Editing a minibinder against a Thermodesulfobacteriota nucleotidyltransferase domain-containing protein

The target is a nucleotidyltransferase domain-containing protein from Thermodesulfobacteriota.

Target sequence: MVSFEEVRRRLSPVWEAFPEVKFAYLFGSQASGQAGPLSDIDLAVYLEPYSHRRFLELYAACLRALKRDKMDLVVLNRAENLILLENIIREGKLLLERDRGARFEFEVETLHLALDFREMRRRILGR

Starting binder sequence: PKEAYKKYYKQVRENPDDEEAYVQFLVAALQMAVGEELSEEQEEAVASFLKGVREKDPDISVLAAVEKAGKFYQELLKANQ

Co-folded model of the target and the binder:
Amino acid sequence: MVSFEEVRRRLSPVWEAFPEVKFAYLFGSQASGQAGPLSDIDLAVYLEPYSHRRFLELYAACLRALKRDKMDLVVLNRAENLILLENIIREGKLLLERDRGARFEFEVETLHLALDFREMRRRILGR
Amino acid sequence: PKEAYKKYYKQVRENPDDEEAYVQFLVAALQMAVGEELSEEQEEAVASFLKGVREKDPDISVLAAVEKAGKFYQELLKANQ
Repeated sequence: MVSFEEVRRRLSPVWEAFPEVKFAYLFGSQASGQAGPLSDIDLAVYLEPYSHRRFLELYAACLRALKRDKMDLVVLNRAENLILLENIIREGKLLLERDRGARFEFEVETLHLALDFREMRRRILGR
Repeated sequence: PKEAYKKYYKQVRENPDDEEAYVQFLVAALQMAVGEELSEEQEEAVASFLKGVREKDPDISVLAAVEKAGKFYQELLKANQ
């Protein structure tokens, strides 16, 4: 099992090479029940501007920094799975935050899209 | 509560380091979620609780903070019965 601090340390040079990553989370690995190999590394990044070429370069750079041949890399501002986005925001650990405003706006947008305030009320009040 | 929610959303968007506005936004978000206005005492208690939460976890997300505030609000309701 690789620690959050170790992941954060290894990815630091990657963030310097990719200024378009505005913020990033580590997710998934904290929710597995049992420590496994590093195959459970899941990263989420907010890329602005987005370029498919830069995404592929980022993916490769992260694999090299983490010394892995496989990982999951979610682009937060292009993902369509709201349940996944909600879980990342709720349970993920923040690796990088270059733009507090962009993160705040993204989290509020995800709240509005993923949860009806009436549905959230039911979860809070138990009805 | 909708007007307060929009007001504080704008304030935080314009200045993300404004902790007071951020906490007030979270209080307004809780009010929107529960569908009722909190009393002045409840708002102060929730705001104080949220300040403590953010001091212990400065990176807490909006969703996680509102959910914690919701659980705290439930404790307030029980304590006042």

Every structure described here is computed, and every effect is judged from a modelled interface rather than measured.

Taken on its own, F25W appears to disfavor predicted binding, so the starting design remains the incumbent. The edit swaps a phenyl ring in the binder's second helix for a bulkier indole. The model cannot place the binder reliably on the target with either ring, so there are no trustworthy contacts to explain the drop.

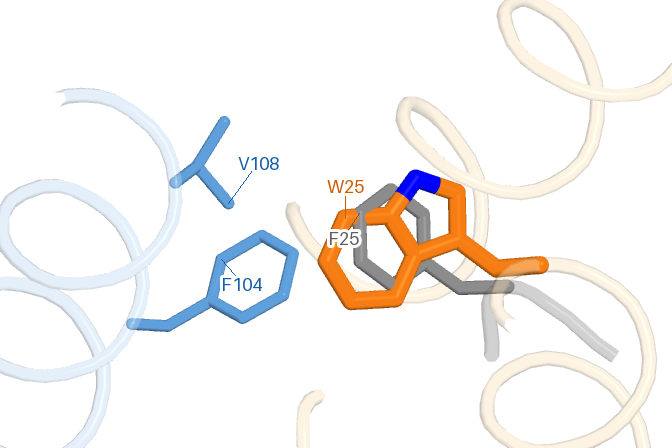
F25W near target Phe104 and Val108, with the old side chain in gray, the new one in orange and the target's residues in blue. Only one of the repeated predictions is pictured each time, with dashes for its possible hydrogen bonds; the discussion ignores those that don't recur across predictions.

With V62A, the modelled complex is probably indistinguishable in strength from the incumbent's, and the edit is dropped. Binder Ala62, in the fourth helix, makes a backbone hydrogen bond to target Glu107, whereas the valine had no dependable placement. That bond needs no particular side chain, and trimming this one to a methyl brings no evident advantage.

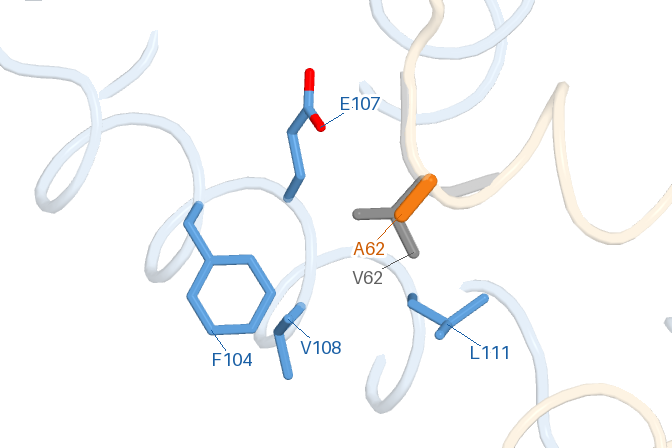
V62A with target Phe104, Glu107, Val108 and Leu111.

Per the model, Y22W/S61I probably impairs recognition of the target, and neither edit is kept. One enlarges an aromatic residue in the binder's second helix, and the other replaces a small hydroxyl with a branched hydrocarbon in the loop before the fourth. The binding mode is uncertain before and after, so the contacts cannot say which is responsible.

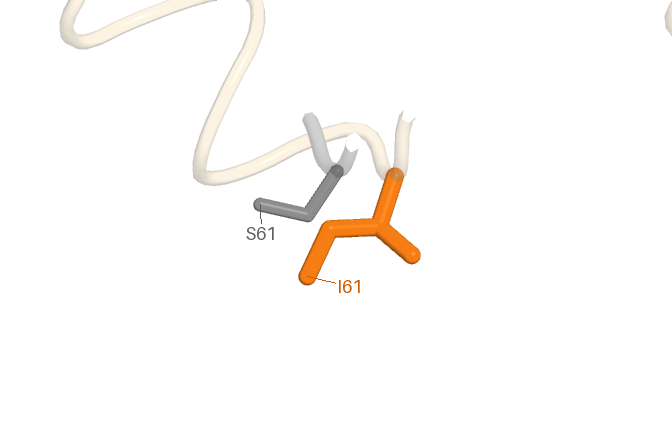
S61I, with the old binder laid onto the new pose and no target residue close enough to be drawn.

Should the binder carry R13Q, its affinity is expected to hold steady, and the incumbent stays. The edit removes a positive charge from the first helix while leaving a long polar side chain. Neither version docks convincingly, so this tells us little about what the position could contribute.

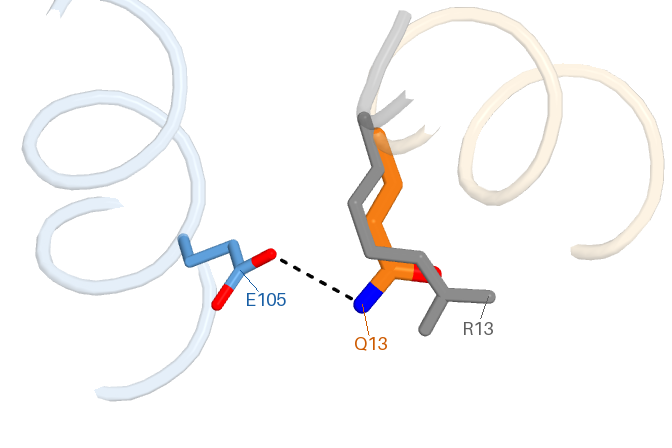
R13Q with target Glu105.

The A33L/L63R design also has a predicted affinity similar to the incumbent's and is set aside. It adds hydrophobic bulk to the binder's second helix and puts a charge in place of a leucine in the fourth. With the pose still unresolved, I cannot tell whether both edits are harmless or one offsets the other.

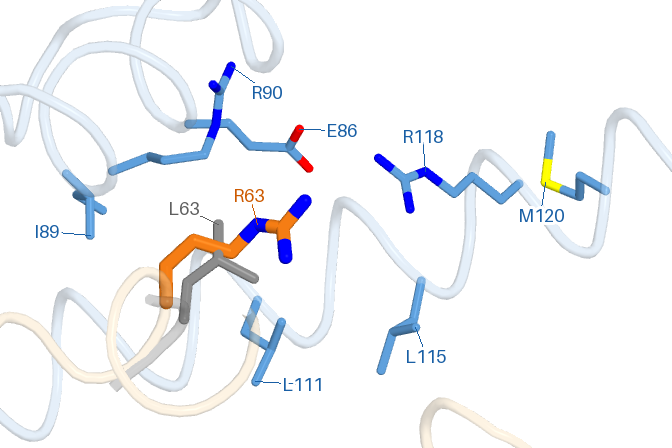
L63R with target residues including Glu86, Ile89, Arg90 and Leu111.

Taken together, Y9A/F25V appears to disfavor binding in the model and is not carried forward. Two aromatic rings go at once, from the binder's first and second helices. That could cost surface for meeting the target or loosen the binder's own packing, but without a credible pose both ideas are conjecture.

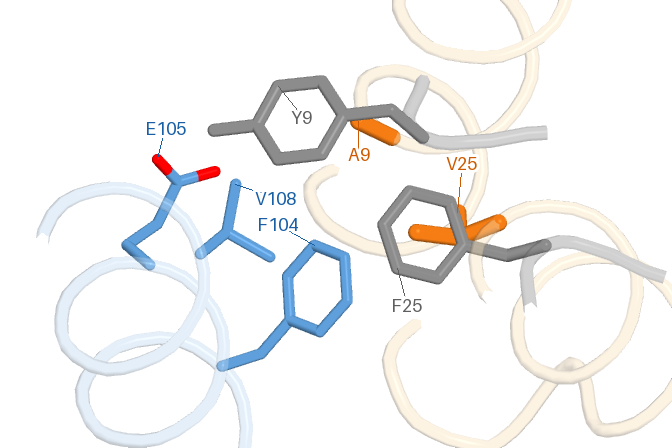
Y9A/F25V with target Phe104, Glu105 and Val108.

With V62I, predicted binding is probably far tighter, and this design becomes the incumbent. The binder now takes up a well-defined position, with Ile62 lying against target Phe104, Glu107 and Val108 and hydrogen bonding through its backbone to Glu107. Alanine made that bond too, without benefit, which points to the side chain as the source of the gain. Isoleucine has just one more carbon than valine, and I infer that the extra reach lets it fill a largely hydrophobic patch that the two shorter residues cover poorly.

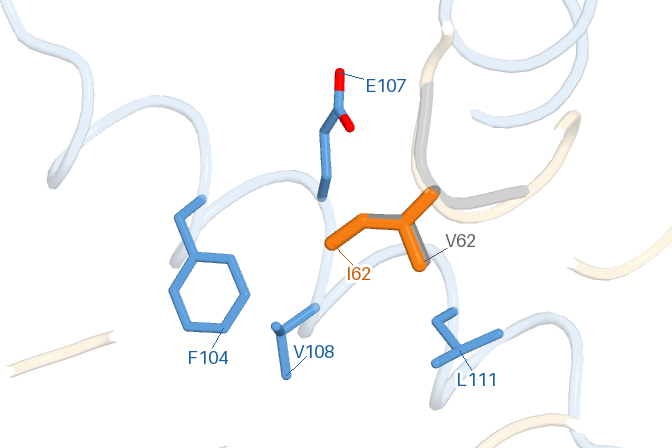
V62I with target Phe104, Glu107, Val108 and Leu111.

According to the model, D59F/E67H severely impairs recognition, and the V62I design stands. In that incumbent, binder Asp59 sits in a loop, resting on target Leu94 and making a backbone hydrogen bond to Arg103. Binder Glu67, in the fourth helix, lies along target Arg90 and forms a salt bridge with it. Replacing both acids with rings leaves the binder without a reliable pose. Lost charge pairing and awkward bulk are both plausible causes, and the two edits cannot be separated.

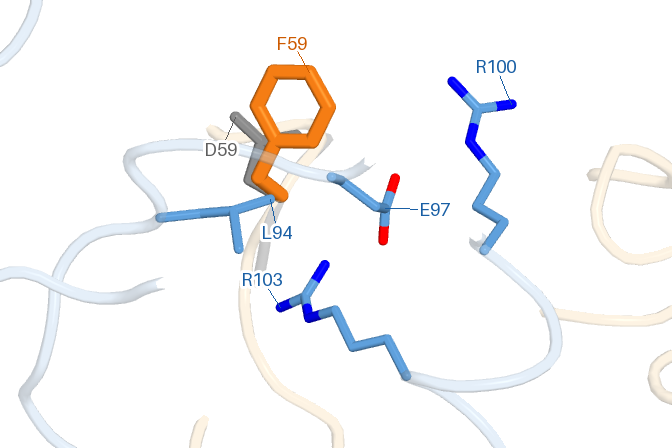
D59F with target Leu94, Glu97, Arg100 and Arg103.

If the binder carries V66L, its predicted affinity falls, so valine stays. Binder Val66, in the fourth helix, only grazes target Met120, while the longer leucine packs against it properly. That looks like a gain, but elsewhere binder Asp59 comes close to target Glu97, putting two negative charges together. The leucine may nudge the binder into a less comfortable position, though the contacts do not establish this.

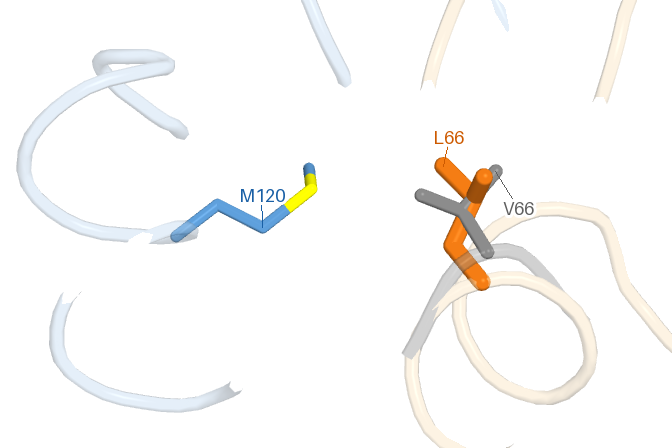
V66L with target Met120.

The Y9L/Q74L design has a much lower predicted affinity than the incumbent and is discarded. Binder Tyr9 reaches from the first helix across target Phe104, Glu105 and Val108 and hydrogen bonds to Glu105, while binder Gln74, in the fourth helix, contacts target Ile124. With leucine at both positions, the model no longer finds a dependable binding mode. I suspect the tyrosine, since leucine offers neither its flat ring nor its hydroxyl, but Gln74 may contribute as well.

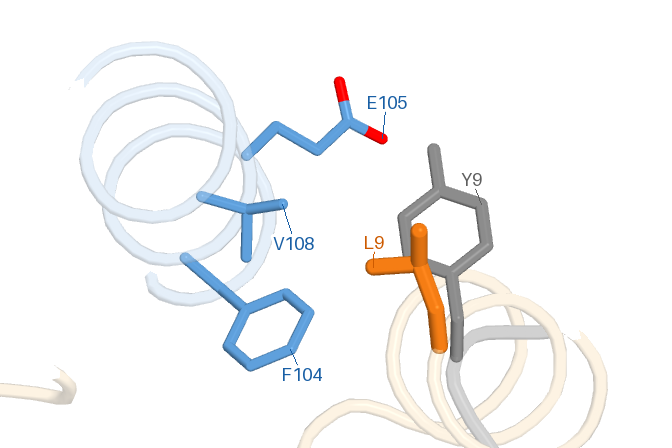
Y9L with target Phe104, Glu105 and Val108.

As a pair, V12E/L63F appears to disfavor modelled binding strongly, and the incumbent is unchanged. Binder Val12, in the first helix, is another residue resting on target Phe104, and binder Leu63, in the fourth, lies against Arg90. After the edits the docking becomes uncertain. A carboxylate is a poor replacement for a hydrocarbon against a phenyl ring, and a rigid phenylalanine may not fit where leucine does. Either could account for the loss.

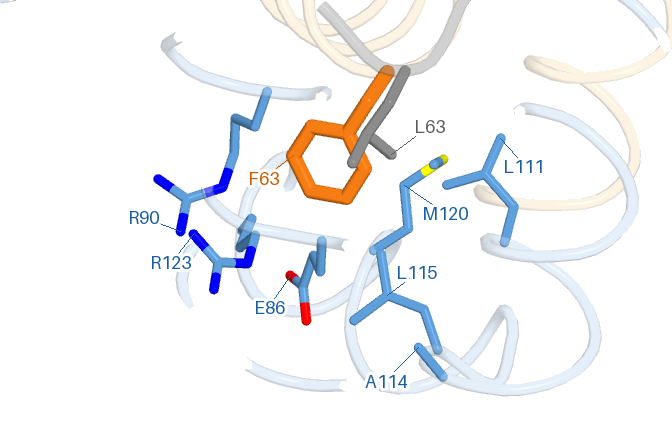
L63F with target residues including Glu86, Arg90, Leu111 and Leu115.

With S61D, the predicted complex is probably far looser than the incumbent's, and the edit is rejected. Binder Ser61, in the loop leading into the fourth helix, tucks against target Ile89 and hydrogen bonds to its backbone. Aspartate alone is enough to unsettle the whole pose. The likely reason is that this spot suits a small, neutral hydrogen-bond donor. A carboxylate is larger, costs more to strip of water, and cannot donate to a backbone carbonyl.

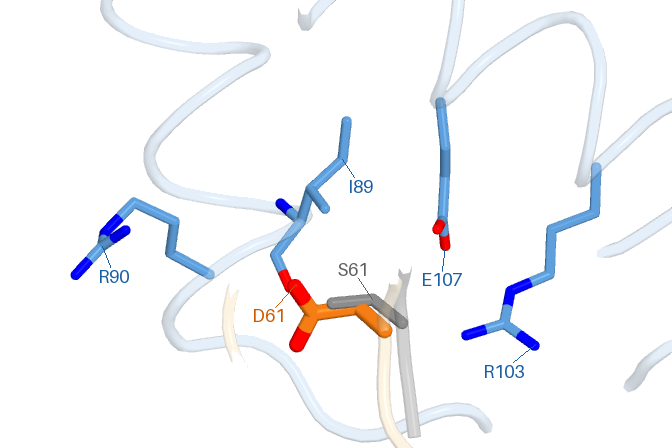
S61D with target Ile89, Arg90, Arg103 and Glu107.

In the model, K2R/Y9E probably impairs recognition, so it too is left behind. Position 2, at the start of the binder's first helix, makes no consistent contact as either lysine or arginine. At position 9, glutamate still touches target Phe104 but gives up the tyrosine's packing on Glu105 and Val108 and its hydrogen bond to Glu105. It also brings an acid toward an acid. The contacts therefore implicate Y9E, in keeping with the poor showing of the designs that had alanine or leucine here, although none changes Tyr9 alone.

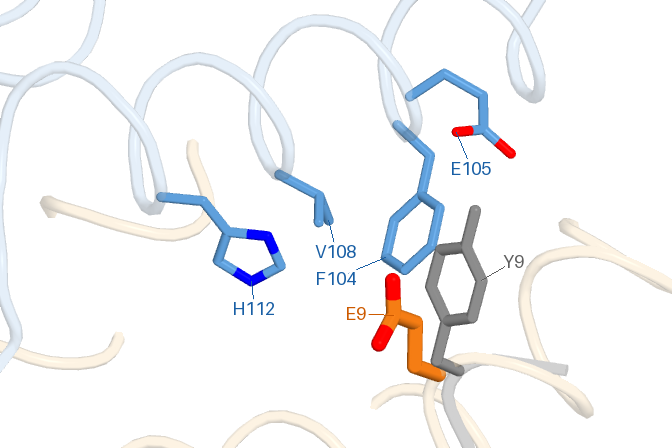
Y9E with target Phe104, Glu105, Val108 and His112.

Should the binder carry M32L, its computed affinity stays about level, and the incumbent holds. Binder Met32, in the second helix, brushes target Phe117, and the leucine brushes Leu115 instead. Binder Leu63 and Val66 also pick up packing against target Met120. One marginal hydrophobic contact has been traded for another, and the added contact with Met120 yields no apparent benefit.

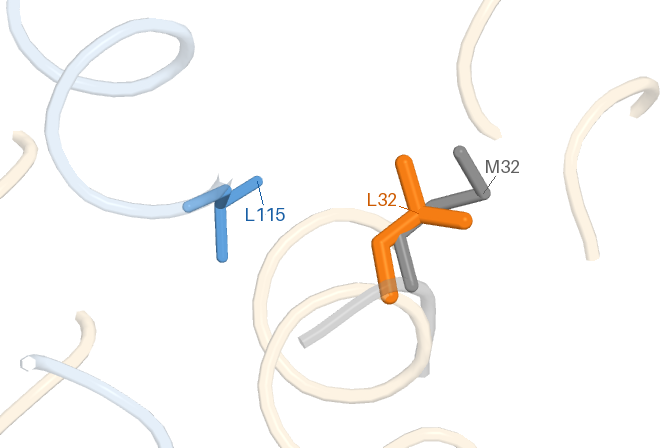
M32L with target Leu115.

The M32L/A33K design has a higher predicted affinity than the incumbent and replaces it, adding both edits to V62I. Leu32 again makes only glancing contact with target Leu115. Next door in the second helix, binder Ala33 had rested on target Met120, and Lys33 packs on Leu115 instead. Since M32L alone is neutral, the lysine makes the difference, at least with Leu32 beside it. It forms no salt bridge, so I infer that its long aliphatic stem covers the target leucine while the charged tip can stay in water.

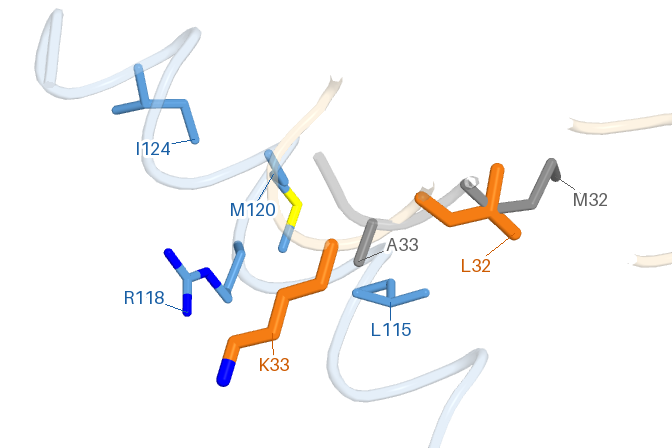
M32L/A33K with target Leu115, Arg118, Met120 and Ile124.

Taken together, D59E/E67F appears to disfavor predicted binding heavily, and the incumbent is retained. Glu59 keeps the charge of the binder's aspartate but holds no lasting contact, losing both the packing on target Leu94 and the backbone hydrogen bond to Arg103. Phe67 only skims target Arg90, where glutamate had packed and formed a salt bridge. The binder shifts, and its Ile62 comes away from target Val108. Charge at position 59 is evidently not enough to preserve this arrangement, though the ring at 67 could equally be what displaces it.

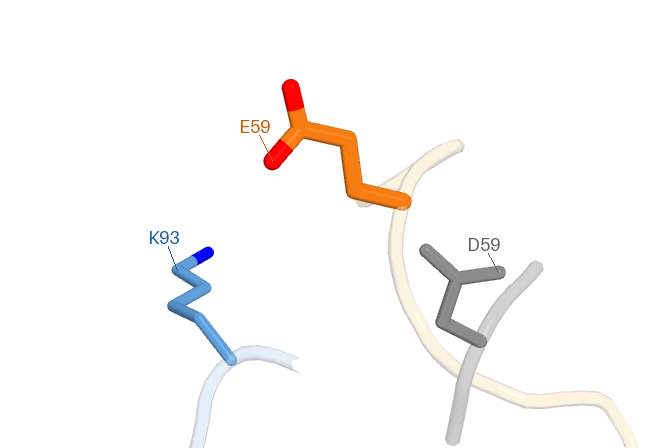
D59E with target Lys93, the old binder laid onto the new pose.

With P16L/E67Q, modelled binding is probably tighter than the incumbent's, and both edits are kept. Binder Pro16, in the loop after the first helix, touched only target Arg100. Leucine keeps that contact, adds a backbone hydrogen bond to Arg100 and reaches Phe104, plausibly because it is longer and frees the backbone from the proline ring. Gln67 still lies along target Arg90 but forms no salt bridge, so that ion pair is dispensable in this combination.

Elsewhere, binder Tyr5 gains packing on target Leu111 and Leu32 settles onto Leu115, while Phe25 loses contact with Val108. Binder Asp59 again approaches target Glu97, so that repulsion does not rule out a predicted gain. The new contacts make Leu16 the more tempting explanation, but neither edit is tested alone.

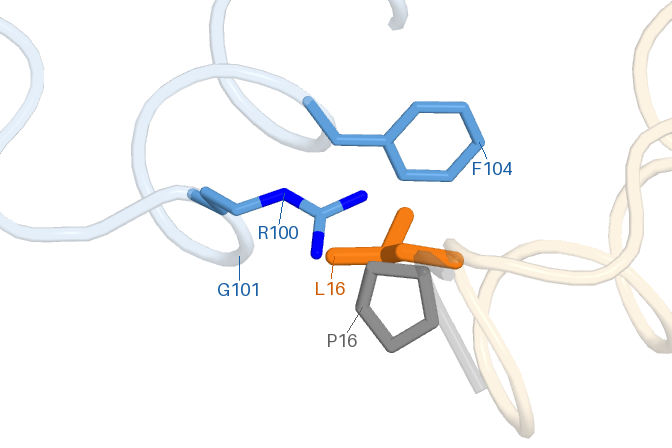
P16L with target Arg100, Gly101 and Phe104.

This design, V62I/M32L/A33K/P16L/E67Q, is the best of the run, with a confidently modelled interface and predicted binding far stronger than the start's.

Final binder sequence: PKEAYKKYYKQVRENLDDEEAYVQFLVAALQLKVGEELSEEQEEAVASFLKGVREKDPDISILAAVQKAGKFYQELLKANQ

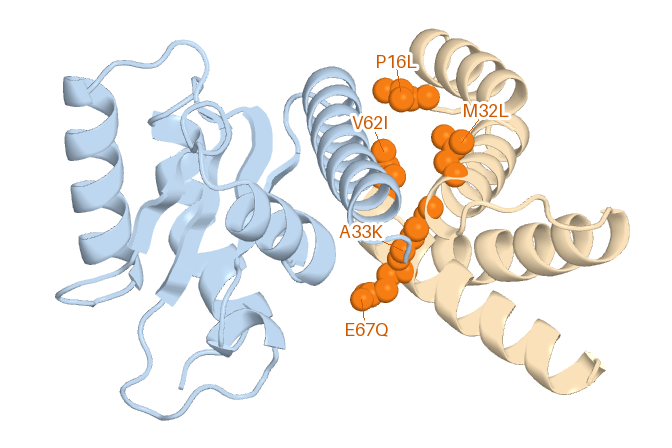
The whole final complex, with the target in pale blue, the binder in pale orange and the side chains that differ from the start as orange spheres.

What the predictions favor against this target is, first, hydrophobic cover for its Phe104 and Val108. Binder Tyr9, Val12, Leu16, Tyr22, Phe25 and Ile62 all meet Phe104, and position 62 does much better with isoleucine than with valine or alanine. Position 9 seems to want tyrosine, whose ring covers the patch and whose hydroxyl can bond to target Glu105. Farther along that target helix, binder Tyr5 packs on Leu111 and His112 and hydrogen bonds to the histidine, while Leu32 and the long side chain of Lys33 cover Leu115.

On the other flank, the predictions favor a small neutral serine at binder position 61, bonded to the backbone of target Ile89. Binder Leu63 spreads over target Glu86, Ile89, Arg90, Thr110 and Leu111, and Ala64 and Gln67 lie along Arg90, where a flexible polar side chain at 67 serves without a charge. Binder Asp17 pairs with target Arg100, and Asp59 holds onto Leu94 and Arg103 despite the nearby Glu97.

The predictions argue most clearly against aspartate at binder position 61, and also against leucine at 66, whose closer contact with target Met120 does not pay. With less certainty, because the edits come in pairs, they discourage acids at 9 and 12 beside target Phe104, rings at 63 and 67, and replacing Asp59 with a larger residue.